# Designing a nanobody against ribosome-binding factor A

The target is ribosome-binding factor A from a Marinimicrobia bacterium.

Target sequence: MTISINSIKPYKRSTRLSNQIQKILCSIFIKDMLIDNAIISITKVNLSSDIKLANVHISIFTSNNTDPSEILDRIIKEKKEIKYKMGLLLNAKYVPELKFHLDTSMKSYDEINNLLKK

Starting nanobody, numbered sequentially along the chain: QVQLVESGGGLVQAGGSLRLSCAVSGRTFSDLAPGWFRQAPGKEREFVATISALGRFPLYADSVKGRFTISRDTAKNMVFLQMNSLKIEDTALYYCAVGRFGSGYNARYVDGYDYWGQGTQVTVSS

All structures and binding outcomes here come from computation, and none has been measured.

## Candidate 1: G104T+N106W

Does G104T+N106W leave predicted binding intact?

Result: No, it impairs it. Both substitutions enlarge residues in the binder's CDR3 loop. Neither version can be placed reliably on the target, so contacts cannot explain the loss. The starting nanobody remains the parent sequence.

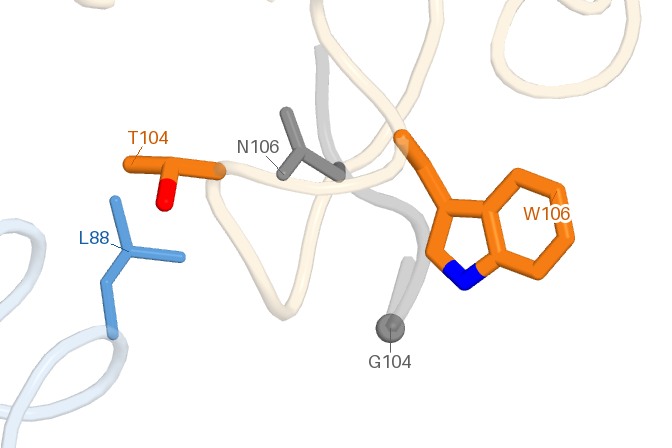
N106W and G104T near target Leu88, with the parent overlaid on the candidate's pose, old side chains gray, new ones orange and target residues blue. Throughout, dashed lines are the polar contacts of just the one model drawn; the discussion ignores those that don't recur across predictions.

## Candidate 2: F101H+N106Y+A107S+R108P

Does F101H+N106Y+A107S+R108P affect how the nanobody binds?

Result: It seems to: predicted binding weakens. Proline may restrict CDR3, but without a dependable structure the cause stays unknown. The parent sequence is unchanged.

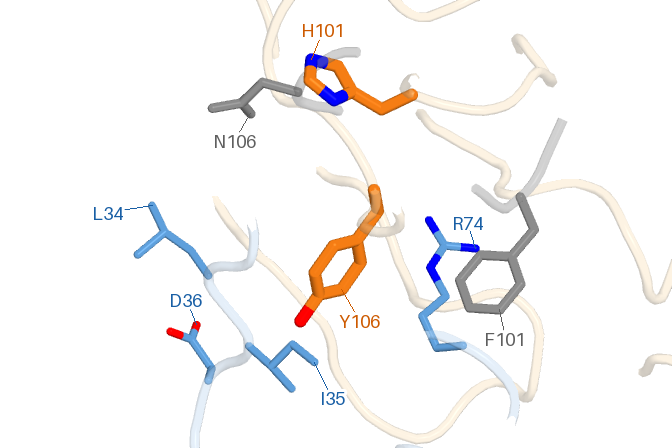
N106Y and F101H near target Leu34, Ile35, Asp36 and Arg74, with the parent overlaid on the candidate's pose.

## Candidate 3: F101D+V110E

True or false: with F101D+V110E, the nanobody no longer binds as well as the parent sequence?

Result: False; it is predicted to bind better. A well-defined complex emerges, in which binder Asp101 forms a salt bridge with target Lys80, something phenylalanine cannot do. Binder Glu110 makes no lasting contact. Extra negative charge in CDR3 may suit this lysine-rich surface, though the two effects cannot be separated. Both substitutions are carried forward.

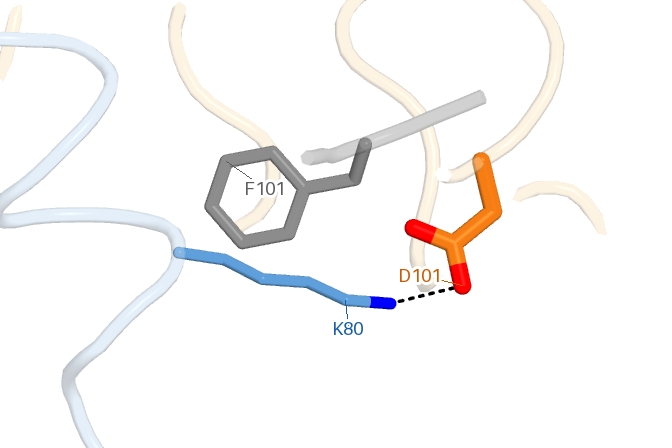
F101D beside target Lys80, with the parent overlaid on the candidate's pose.

## Candidate 4: G55K+R56L+G104P+R108M

Is the nanobody a worse binder after G55K+R56L+G104P+R108M?

Result: Yes, predicted binding is far worse. In the parent's CDR2, Gly55 grazes target Glu81, while Arg56 forms a salt bridge with target Glu78 and hydrogen-bonds to the backbone of target Asp32. In CDR3, Gly104 pairs backbone to backbone with target Val95, and Arg108 hydrogen-bonds to target Leu88 and Asn91.

Leucine and methionine cannot replace the arginines' bonds, and proline has no backbone NH, which may explain why no clear complex forms. The candidate is dropped.

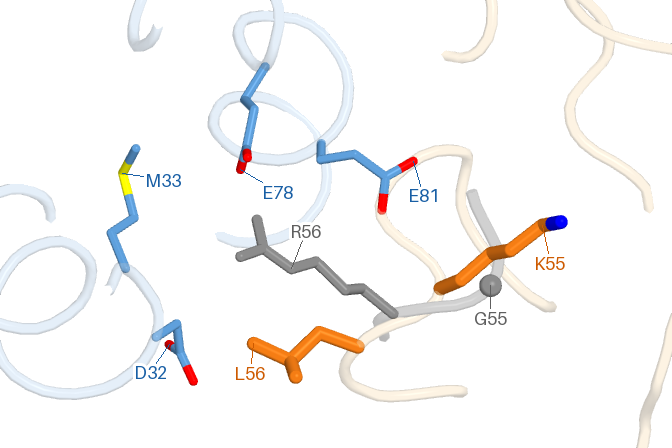
R56L and G55K overlaid on the parent's pose, near target Asp32, Met33, Glu78 and Glu81.

## Candidate 5: A33E+I51L+Y105H+R108A

Would the A33E+I51L+Y105H+R108A candidate bind less well than the parent sequence?

Result: Yes, far less well in the prediction. The parent's Ala33 rests against target Tyr84, to which its Ile51 backbone also bonds, and its Tyr105 lies against target Lys93. The candidate has no settled position. Glutamate may crowd the target's tyrosine, and alanine cannot supply the side-chain bonds of binder Arg108. The parent sequence stays.

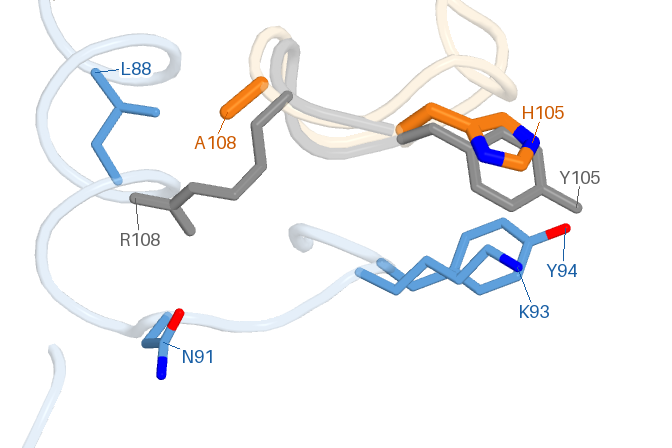
Y105H and R108A with target Leu88, Asn91, Lys93 and Tyr94.

## Candidate 6: G55L+S103H

Does G55L+S103H leave binding intact?

Result: No, it severely impairs predicted binding. Binder Gly55 and Ser103 only brush target Glu81 and Tyr94, respectively, so lost contacts hardly explain why the complex becomes uncertain. Larger side chains may not fit, or CDR2 may need glycine's flexibility. Neither substitution is kept.

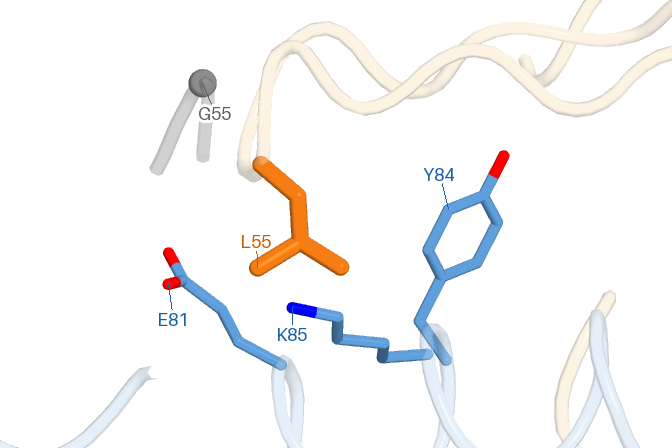
G55L with target Glu81, Tyr84 and Lys85.

## Candidate 7: S52R+F57K

Does S52R+F57K make a difference to binding?

Result: It seems to: modelled binding weakens sharply. The parent's Ser52 hydrogen-bonds to target Glu81 and touches target Tyr84, while its Phe57 nestles among target Asp32, Glu81, Tyr84 and Lys85. The candidate finds no reliable placement. Despite the nearby acids, long positive side chains probably cannot reproduce the fit of a small hydroxyl and a flat ring. The parent sequence stands.

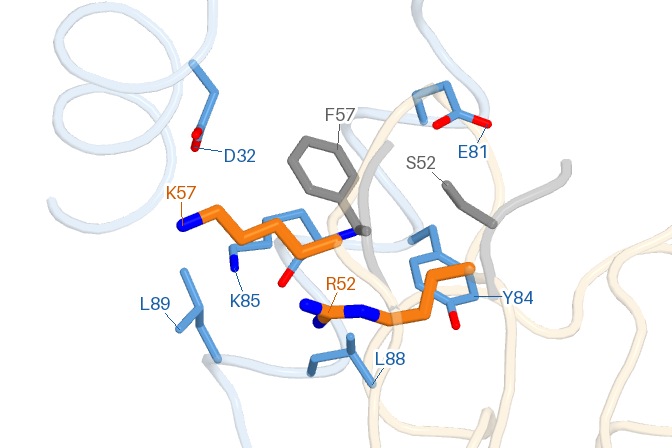
F57K and S52R overlaid on the parent's pose, near target Asp32, Glu81, Tyr84 and Lys85.

## Candidate 8: L54Y+F57N

True or false: with L54Y+F57N, binding falls below that of the parent sequence?

Result: True, it is predicted to fall far below. Binder Leu54 meets target Glu81 through packing and a backbone hydrogen bond, and tyrosine may disturb that fit. Asparagine also removes the broad aromatic surface of binder Phe57. Either could account for the poorly defined complex, and both are discarded.

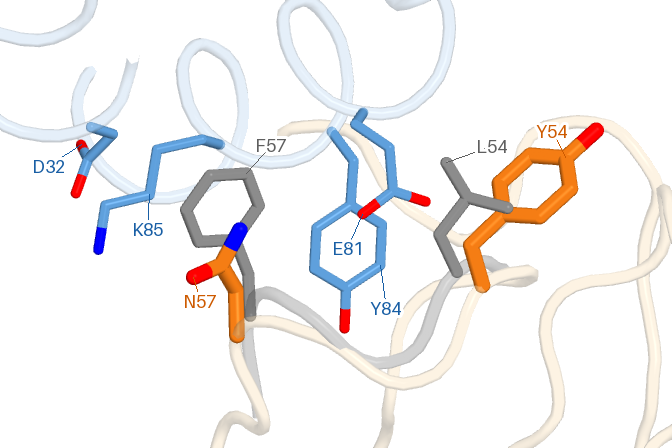
F57N and L54Y overlaid on the parent's pose, near target Asp32, Glu81, Tyr84 and Lys85.

## Candidate 9: L59R+Y105H

Is the nanobody a worse binder than the parent sequence after L59R+Y105H?

Result: Yes, computed binding is much worse. The parent's Leu59 lies against target Leu88, and its Tyr105 against target Lys93. The candidate's contacts are uncertain, but placing a charge at a nonpolar contact and shrinking an aromatic ring could both weaken packing. The parent sequence is retained.

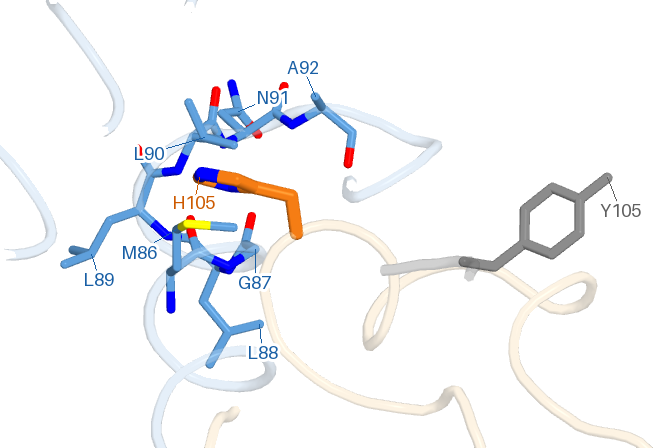
Y105H overlaid on the parent's pose, beside the target stretch from Met86 to Ala92.

## Candidate 10: I51Y+R56K

Would the I51Y+R56K candidate bind less well?

Result: Yes, it is expected to bind far less well, and it adopts no convincing position. Lysine keeps the charge of binder Arg56 but lacks its forked guanidinium group, which may be needed to reach both target Asp32 and Glu78. Alternatively, bulky tyrosine may shift the binder backbone at Ile51, which bonds to target Tyr84. The candidate is set aside.

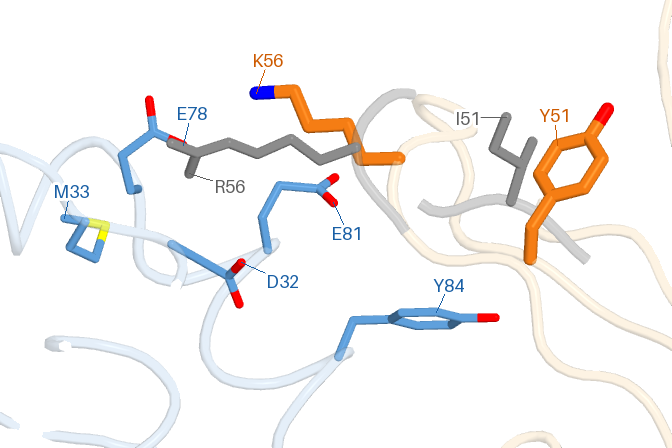
R56K and I51Y with target Asp32, Met33, Glu78, Glu81 and Tyr84.

## Candidate 11: P58T+G104D

Does P58T+G104D leave predicted binding intact?

Result: Yes, and it improves it. Binder Asp104 keeps glycine's backbone bond with target Val95 and adds a salt bridge to target Lys83, plausibly outweighing repulsion from target Glu97. Binder Thr58 lightly touches target Leu88, where proline has no stable contact.

Elsewhere, the backbone of binder Gly102 gains a bond to target Lys83. Binder Asp101 trades its salt bridge with target Lys80 for packing and sits near the like-charged target Glu81. Binder Ala33 loses its contact with target Tyr84, and binder Arg108 its bond to target Asn91. Both substitutions enter the parent sequence.

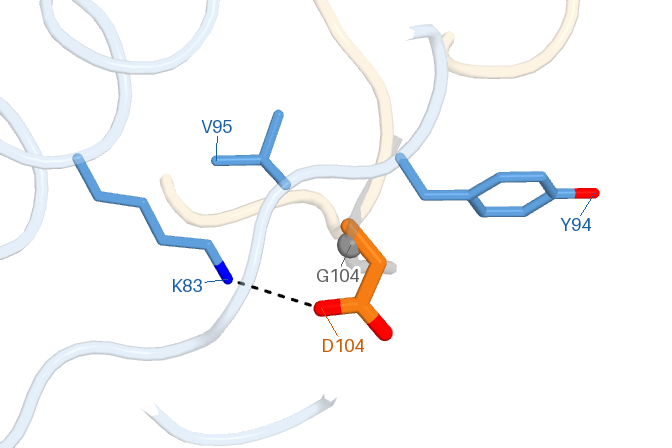
G104D with target Lys83, Tyr94 and Val95.

## Candidate 12: D101G+D104G

Does D101G+D104G affect binding?

Result: It seems to: predicted binding weakens. Binder Gly104 still bonds to the backbone of target Val95, but the salt bridge to target Lys83 disappears. Binder position 101 gives up packing against target Lys80 and only skims target Lys83.

Binder Ala33 regains target Tyr84, while binder Ser103 loses a backbone bond to target Lys83 and binder Asn106 stops packing against target Gly87. Lost charge and a floppier loop may both contribute. The aspartates stay.

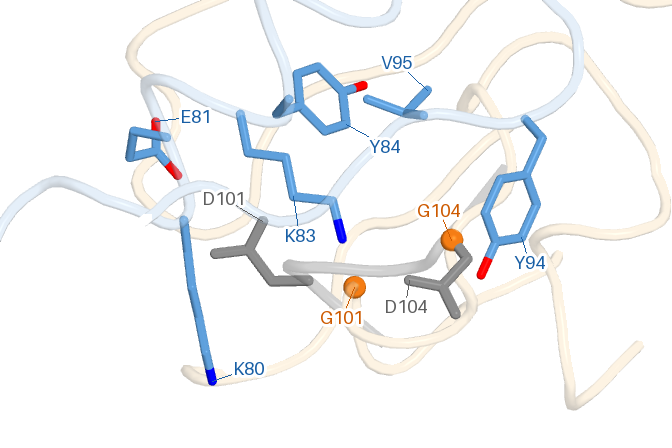
D104G and D101G with target Lys80, Glu81, Lys83 and Val95.

## Candidate 13: S103N+A107Y

True or false: with S103N+A107Y, the nanobody no longer binds as well as the parent sequence?

Result: False; modelled binding is better. Binder position 103 keeps its backbone bond to target Lys83, and position 107 still rests on target Tyr84. Binder Arg108 and Tyr109 gain hydrogen bonds to target Asn91, while binder Tyr105 loses its packing against target Lys93. This suggests a small adjustment of the loop. The pair is carried forward.

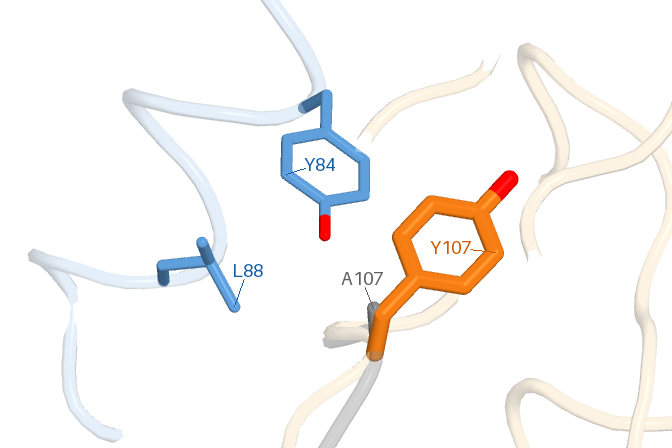
A107Y with target Tyr84 and Leu88.

## Candidate 14: F57L+L59T+Y105R+N106Y

Is the nanobody a worse binder after F57L+L59T+Y105R+N106Y?

Result: Yes, it is predicted to be far worse, with no trustworthy arrangement on the target. The parent's Asn106 hydrogen-bonds to the target backbone at Gly87, Ala92 and Lys93, a close fit that tyrosine is unlikely to match. The other substitutions remove the binder's Phe57 ring, shorten its Leu59 beside target Leu88, and replace its Tyr105, now against target Tyr94. None is kept.

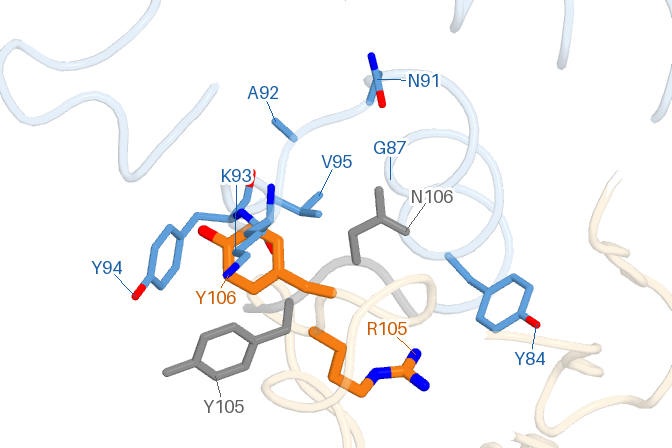
N106Y and Y105R overlaid on the parent's pose, near target Gly87, Ala92, Lys93 and Tyr94.

## Candidate 15: A33S+P34A+R100E+Y107A

Would the A33S+P34A+R100E+Y107A candidate bind less well than the parent sequence?

Result: No, it is expected to bind better. Binder positions 33 and 107 touch target Tyr84 before and after, positions 34 and 100 have no persistent contact, and binder Tyr109 loses its bond to target Asn91. These contacts do not explain the gain, though loop shape or overall charge might. This candidate becomes the parent sequence.

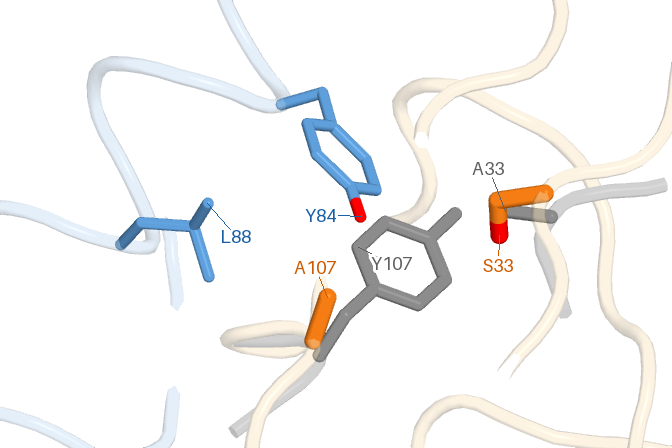
Y107A and A33S with target Tyr84 and Leu88.

## Candidate 16: S52F+D104H

Does S52F+D104H leave binding intact?

Result: No, it greatly impairs predicted binding and leaves the complex unresolved. Phenylalanine cannot make the side-chain hydrogen bond from binder Ser52 to target Glu81, and may collide with target Tyr84. Histidine removes the negative charge that pairs with target Lys83. The parent sequence is unchanged.

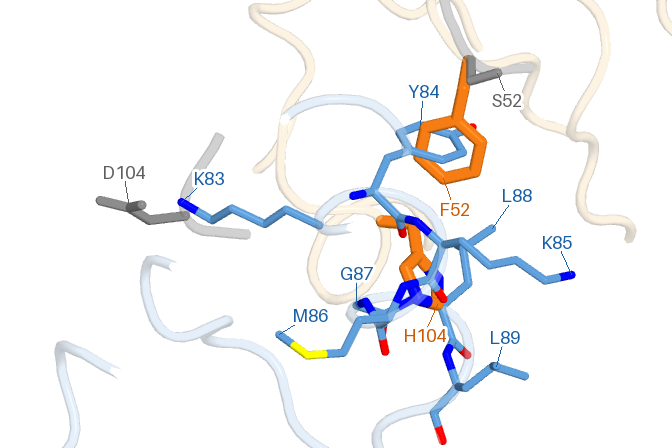
D104H and S52F overlaid on the parent's pose, beside the target stretch from Lys83 to Leu89.

## The final design

Candidate 15 is the best overall, with a confidently modelled interface and far better predicted binding than the start. It carries A33S+P34A+P58T+R100E+F101D+S103N+G104D+V110E.

Final sequence: QVQLVESGGGLVQAGGSLRLSCAVSGRTFSDLSAGWFRQAPGKEREFVATISALGRFTLYADSVKGRFTISRDTAKNMVFLQMNSLKIEDTALYYCAVGEDGNDYNARYEDGYDYWGQGTQVTVSS

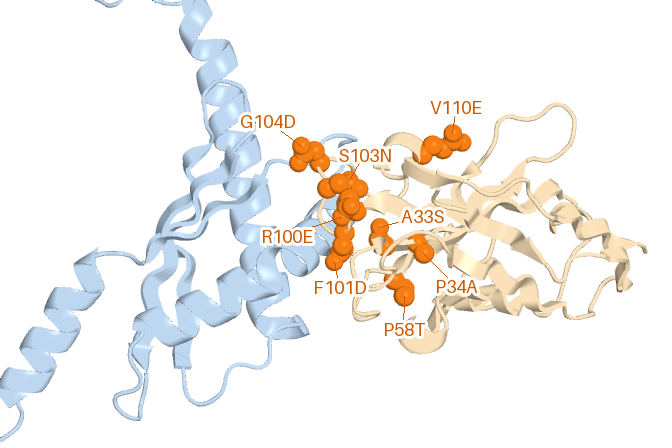
The final complex, with the target pale blue, the binder pale orange and side chains that differ from the start as orange spheres.

## What this target wants from a binder

Every candidate combines substitutions, so preferences at single positions are inferences.

Along the target helix bearing Glu78, Glu81, Tyr84 and Leu88, the predictions favor the binder's original CDR2 contacts: a small hydroxyl at Ser52, a guanidinium at Arg56, an aromatic ring at Phe57 and nonpolar side chains at Leu54 and Leu59.

In CDR3, they favor aspartates at 101 and 104, facing target Lys80 and Lys83, an aromatic Tyr105 against target Tyr94, and a compact amide at Asn106 to bond with the target backbone. Binder Arg108 reaches the backbone of target Leu88, and binder Asp111, never varied, pairs with target Lys93. Binder position 107 accommodates alanine or tyrosine.

The predictions favor avoiding bulky residues at binder positions 52, 55, 104 and 106, loss of the ring at 57, polar replacements at 59, and removal of the arginines at 56 and 108.